Side-chain swaps in a minibinder against rat TRIM35

The target is the B30.2/SPRY domain of the rat E3 ubiquitin-protein ligase TRIM35. Its site consists mostly of loops, and the binder is a helical protein of 64 residues.

Target sequence: LESLQYRVWKKMLGSVESVPFSLDPNTAAGWLKVADDLTSVINHGYRVQVENPERFSSAPCLLGSQVFSKGSHSWEVDVGGLPSWRVGVVRVQAHAQAQAQADVGGEGHSHSCYHDTRSGFWYLCRTQGVDGDHCMTSDTATAPLVQAMPRRLRVELECEEGELSFYDSERHCHLYTFHAHFGEVRPYFYLGASRGDGPPEPLRICHLRVSI

Starting binder: MVSKEELRKALEELRELAKDSPNDDDEYALDFFESALRKGAKGISPEELLEAMKRYIKILRRRR

The binder's second helix faces target Trp31 and Tyr190, the following loop passes target Arg47, and its third helix lies along target Tyr46 and Ser58. All structures and changes in binding here are computed, not measured. Each mutant is built on the running best, initially the starting binder, and is discarded unless it improves on it. Swapped residues are always the binder's.

First come aspartate in place of Asn23, glutamate in place of Tyr28 and glutamine in place of Glu51. Predicted outcome: a large loss of affinity. Tyr28 hydrogen-bonds to target Gln128 and rests against Arg195, while the other two only graze the target. The mutant has no reliable pose, so its contacts cannot be read.

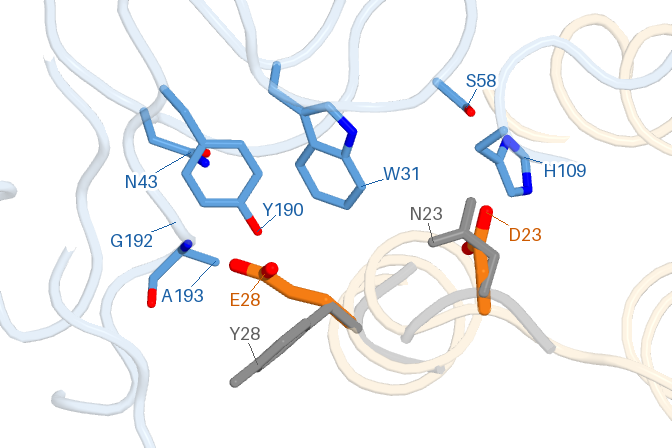
Glutamate for Tyr28 and aspartate for Asn23, overlaid on the earlier pose near target Ser58 and Tyr190, with old side chains gray, new ones orange and target residues blue. These views use one predicted model apiece and draw its polar contacts as dashes; the description keeps to bonds found in a majority of the models.

Consider aspartate in place of Asn23 with phenylalanine in place of Asp25. Relative to the running best, predicted affinity is sharply lowered. Asp25, in the second helix, hydrogen-bonds to target Tyr190, which phenylalanine's ring cannot do. With no dependable model, neither swap can be singled out.

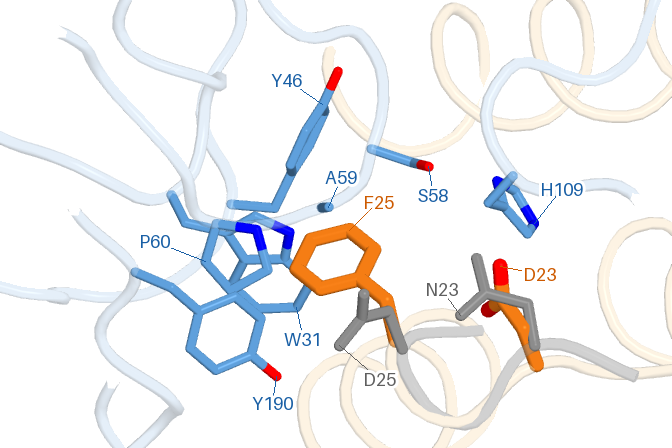
Phenylalanine for Asp25 and aspartate for Asn23, overlaid on the earlier pose near target Ala59 and Tyr190.

With glutamate in place of Asp24 and phenylalanine in place of Asp25, the complex is likely much looser. Asp24 has no lasting target contact, and the mutant's placement is uncertain. Phenylalanine is common to this loss and the previous one, but is not tested alone.

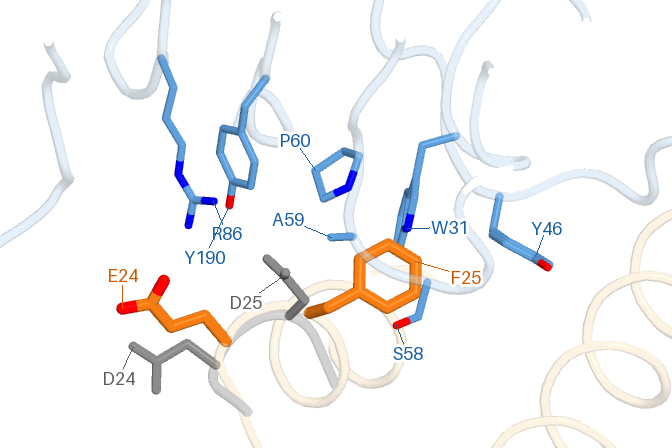
Phenylalanine for Asp25 and glutamate for Asp24, overlaid on the earlier pose near target Pro60 and Tyr190.

Next are glutamate in place of Tyr28 and glutamine in place of Arg55. The prediction is a large loss of affinity. From the third helix, Arg55 leans on target Tyr46 and Val48, hydrogen-bonds to the Gln49 backbone and forms a salt bridge with target Glu51. Glutamine lacks that charge, though no clear pose shows whether this matters.

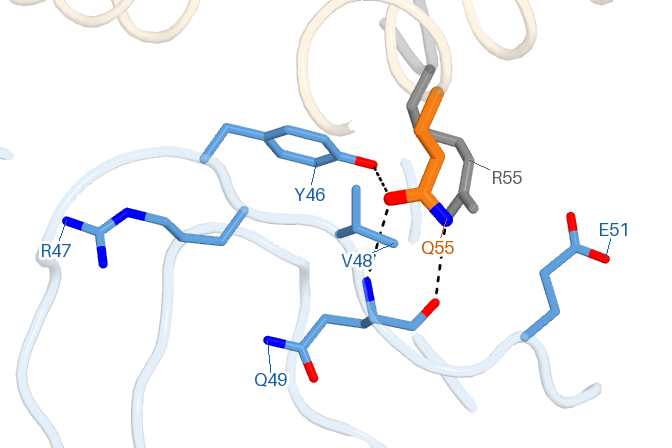
Glutamine for Arg55, with target Val48, Gln49 and Glu51.

Take asparagine in place of Ser21 and isoleucine in place of Ala29. Predicted affinity drops steeply. Ser21 makes no steady contact, whereas Ala29 sits against target Trp31. A branched side chain may not fit there, although the mutant's position is unresolved.

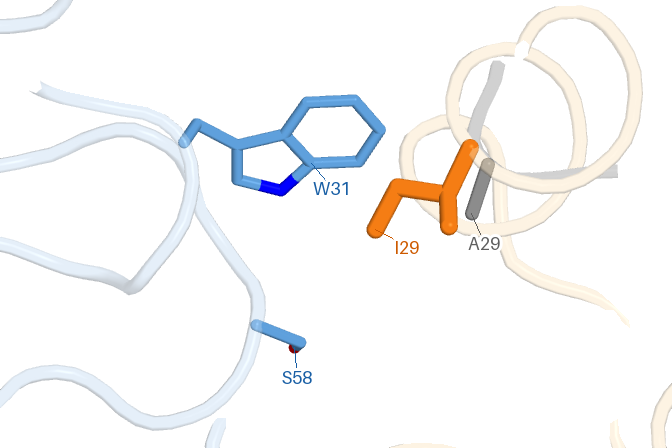
Isoleucine for Ala29, overlaid on the earlier pose beside target Trp31.

A binder bearing aspartate in place of Asn23 and glutamine in place of both Phe32 and Arg55 likely forms a looser complex. Position 23 still just brushes target Ser58. Phe32 covers target Trp31, Gly45 and Tyr46, but Gln32 reaches only Trp31. Gln55 keeps target Val48 and the Gln49 hydrogen bond, losing Tyr46 and the salt bridge. Uncovering Tyr46 from both positions is a plausible cost.

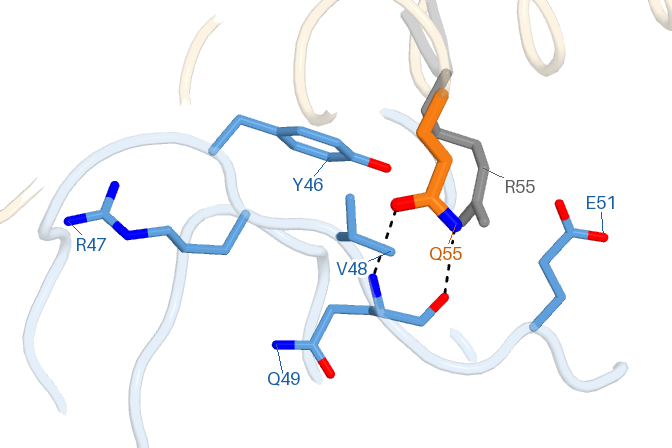
Glutamine for Arg55, with target Tyr46, Val48, Gln49 and Glu51.

Now come threonine in place of Gly43, asparagine in place of Ala52 and histidine in place of Tyr56. Predicted outcome: much weaker affinity, with no settled pose. Gly43 skims target Arg47, while Ala52 and Tyr56 both press on target Tyr46. More polar neighbours may suit that ring poorly.

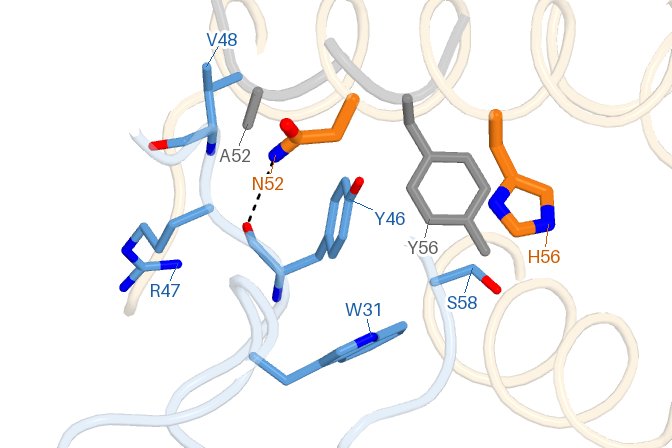
Asparagine for Ala52 and histidine for Tyr56, with target Tyr46 and Ser58.

Consider tryptophan in place of Phe33, threonine in place of Ile44 and asparagine in place of Arg63. Modelled affinity is greatly lowered. The original residues meet target Tyr46, Arg47 and Ser58, respectively. Tryptophan could crowd Tyr46, and asparagine may be too short to hydrogen-bond to Ser58, but no trustworthy structure confirms either.

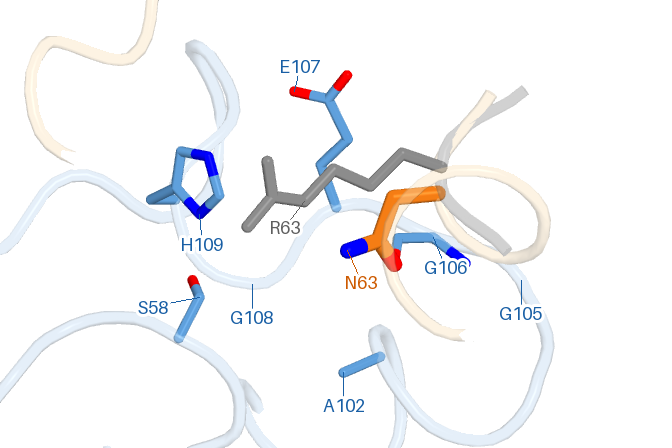
Asparagine for Arg63, overlaid on the earlier pose near target Ser58 and Gly105.

With serine in place of Asp26, leucine in place of Arg62 and asparagine in place of Arg63, the complex is likely far looser. Of the three, only Arg63 has a firm contact, its hydrogen bond to target Ser58. The mutant cannot be placed reliably, and losing two positive charges near target Glu51 and Glu107 might also contribute.

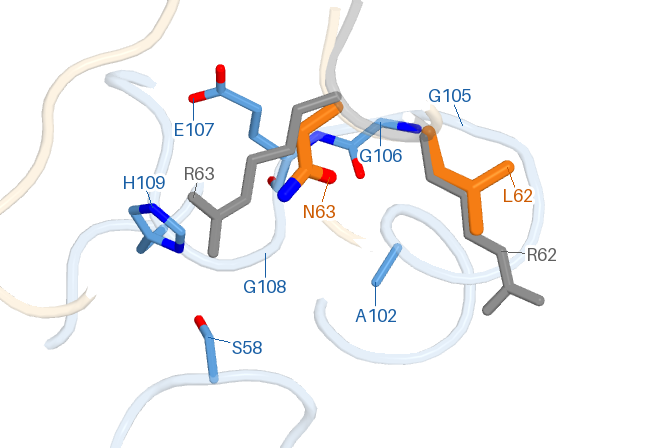
Asparagine for Arg63 and leucine for Arg62, overlaid on the earlier pose near target Ser58 and Glu107.

Next are lysine in place of Phe33 and methionine in place of Arg63. The forecast is a large loss of affinity, without a definite pose. Lysine puts a charge where a ring lies against target Tyr46, and methionine cannot donate the hydrogen bond to Ser58. Either could be responsible.

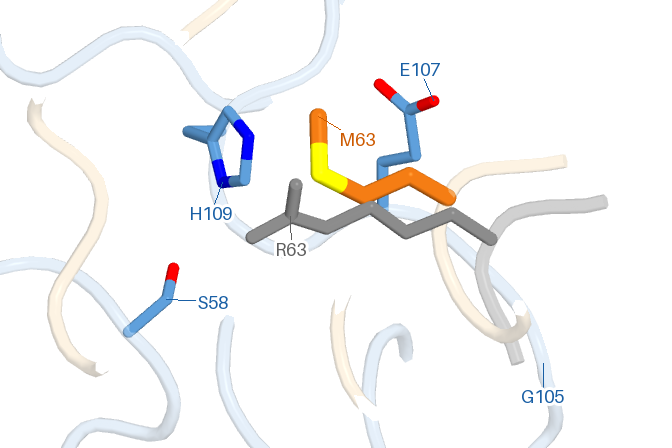
Methionine for Arg63, overlaid on the earlier pose near target Ser58 and Glu107.

Take alanine in place of Ser21 and proline in place of Ile59. Computed affinity falls sharply, and the docking is uncertain. Ile59 rests on target Ser57. Proline lacks a backbone NH, so it probably disturbs the third helix as well as that contact.

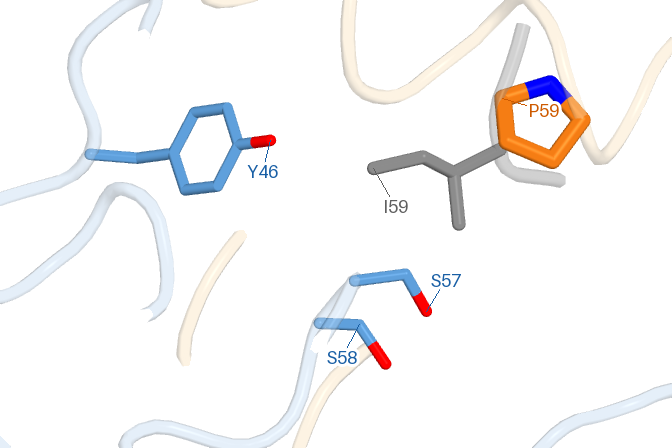
Proline for Ile59, overlaid on the earlier pose near target Ser57.

A binder with glutamate in place of Tyr28 and leucine in place of Ile44 likely forms a much looser complex. Tyrosine's ring is removed from target Gln128 and Arg195, and the loop side chain against Arg47 changes shape. No credible pose emerges to separate these effects.

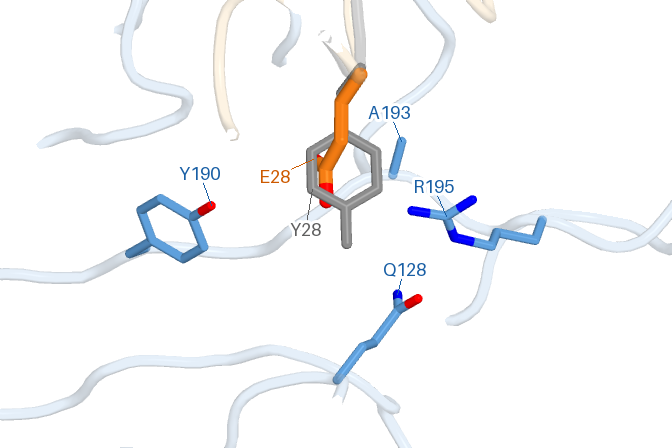
Glutamate for Tyr28, overlaid on the earlier pose near target Gln128 and Arg195.

Now come isoleucine in place of Ser21, glutamate in place of Tyr28 and glutamine in place of Ile44. Predicted outcome: a gain of affinity, making this the running best with all three swaps. Gln44 keeps the contact with target Arg47 and adds a hydrogen bond to the Tyr46 backbone, and binder Lys58 gains a salt bridge to target Glu51. Ile21 has no steady contact, and Glu28 only brushes Gln128, Tyr190 and their neighbours. The new bond may anchor the loop, but the swaps share the credit. Tyr28 is evidently dispensable in this combination.

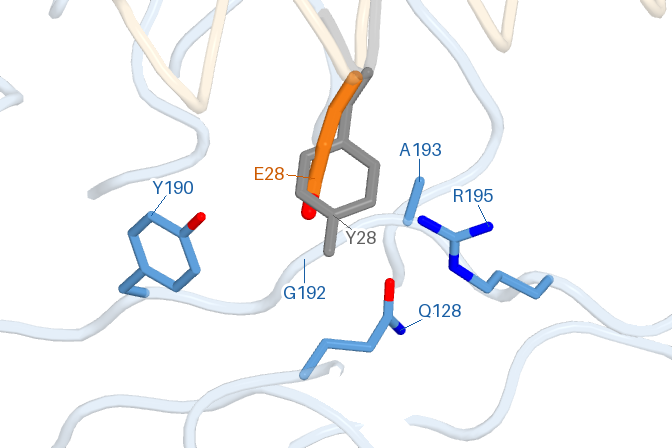
Glutamate for Tyr28, with target Gln128, Tyr190 and Arg195.

Consider valine in place of Phe32 and histidine in place of Arg55. Against the new running best, predicted affinity is greatly lowered, with no firm pose. Both original residues touch target Tyr46, and valine is probably too small to span from there to Trp31.

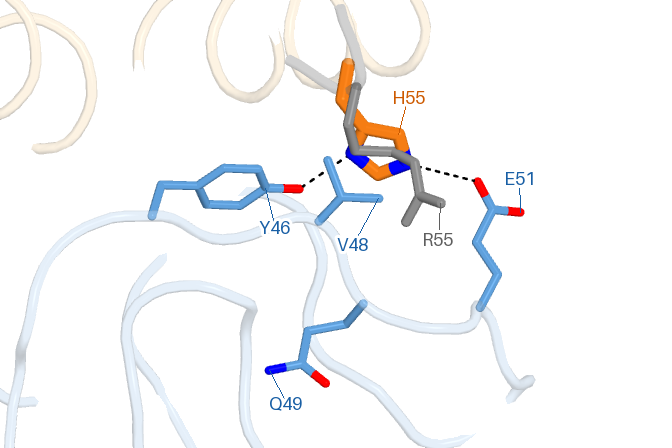
Histidine for Arg55, with target Tyr46, Gln49 and Glu51.

With arginine in place of Asp26, leucine in place of Arg55 and valine in place of Ile59, the complex is likely far looser. Asp26 grazes target Ser58, valine offers less bulk to Ser57, and leucine's side chain cannot hydrogen-bond to the Gln49 backbone. The pose is too doubtful to apportion blame.

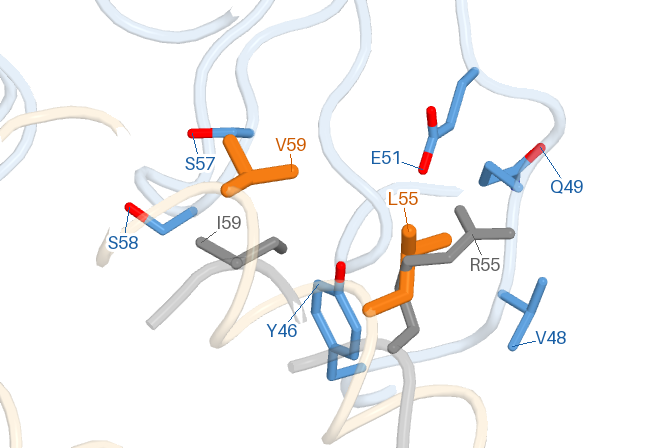
Leucine for Arg55 and valine for Ile59, overlaid on the earlier pose near target Gln49 and Ser57.

Next are aspartate in place of Phe32 and alanine in place of Arg55. The prediction is a heavy loss of affinity, and no stable placement. Aspartate brings a charge to the aromatic patch of target Trp31 and Tyr46, while alanine probably falls short of Val48 and Gln49.

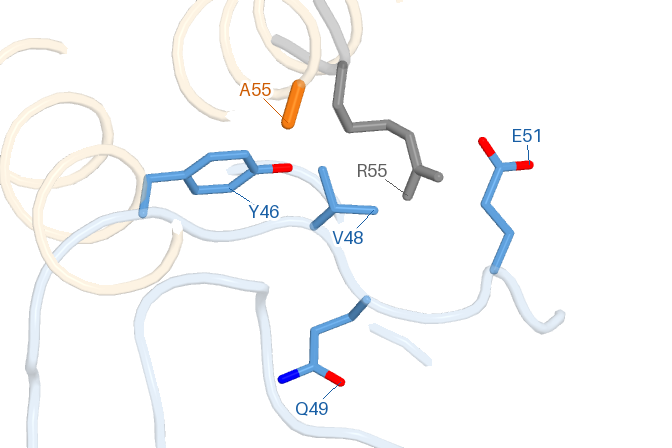
Alanine for Arg55, overlaid on the earlier pose near target Val48 and Gln49.

Take glutamate in place of Asp25 and asparagine in place of Gln44. Expected affinity is sharply lowered, and the pose is unclear. The original residues hydrogen-bond to target Tyr190 and the Tyr46 backbone, respectively. Each swap keeps the functional group but changes its reach by one carbon, which suggests that length matters at one or both positions.

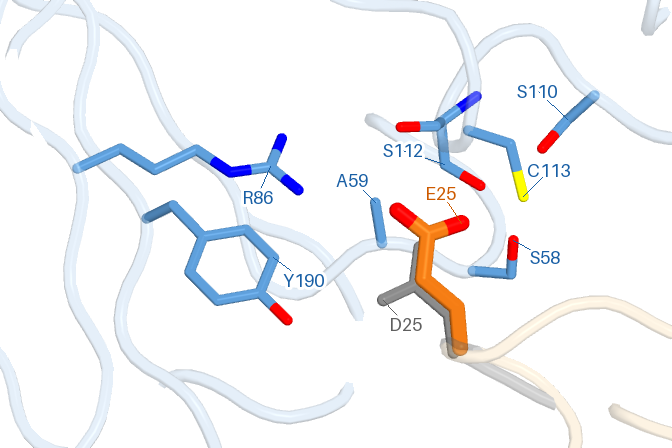
Glutamate for Asp25, overlaid on the earlier pose near target Ala59 and Tyr190.

A binder bearing phenylalanine in place of Asp25 and glutamine in place of Arg55 likely forms a tighter complex, and both swaps are kept. Phe25 gives up the hydrogen bond to target Tyr190 but nestles among Ser58, Ala59, Pro60, His115 and Tyr190. Gln55 retains target Val48 and the Gln49 hydrogen bond, though it leaves Tyr46, and the salt bridges from binder positions 55 and 58 disappear. The broader packing plausibly outweighs these losses. Both swaps appeared earlier in weaker mutants, so their value seems to depend on context.

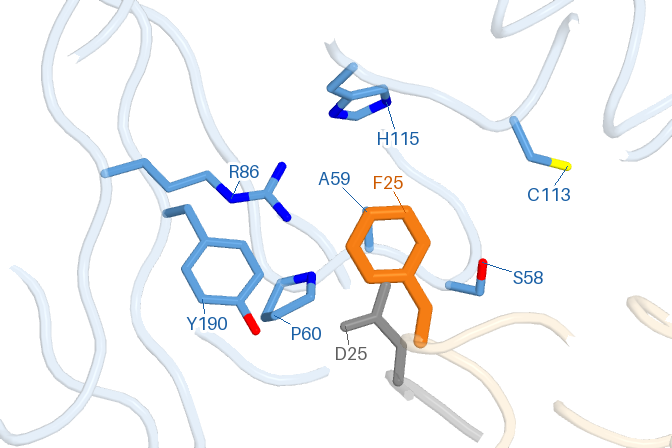
Phenylalanine for Asp25, with target Ala59, Pro60, His115 and Tyr190.

This mutant is the overall best, carrying Ile21, Phe25, Glu28, Gln44 and Gln55. It is predicted to bind far better than the start, with a confidently modelled interface in which Glu28 hydrogen-bonds to target Tyr190 and binder Arg62 pairs with target Glu51.

Final binder: MVSKEELRKALEELRELAKDIPNDFDEEALDFFESALRKGAKGQSPEELLEAMKQYIKILRRRR

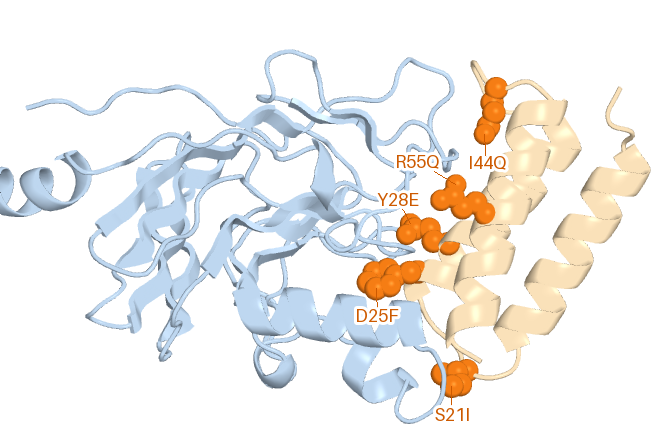
The final complex, with the target pale blue, the binder pale orange and side chains that differ from the start as orange spheres.

For this target, the predictions favor covering Trp31 and Tyr46 with aromatic binder residues at 32, 33 and 56, and alanines at 29 and 52. They favor glutamine at 44 and a long hydrogen-bond donor at 55 to meet the backbone of the target's Tyr46 to Gln49 loop. Phenylalanine at 25 suits the patch around target Pro60 and Tyr190, at least alongside the other retained swaps, including Glu28. Isoleucine at 59 and arginines at 62 and 63 complete the interface.

The predictions argue against small or polar residues at 32, extra bulk at 29, proline in the third helix, shortening Gln44 and replacing Arg63. Since every mutant combines swaps, these preferences are inferences, and a swap that fares poorly in one combination may deserve a try in another.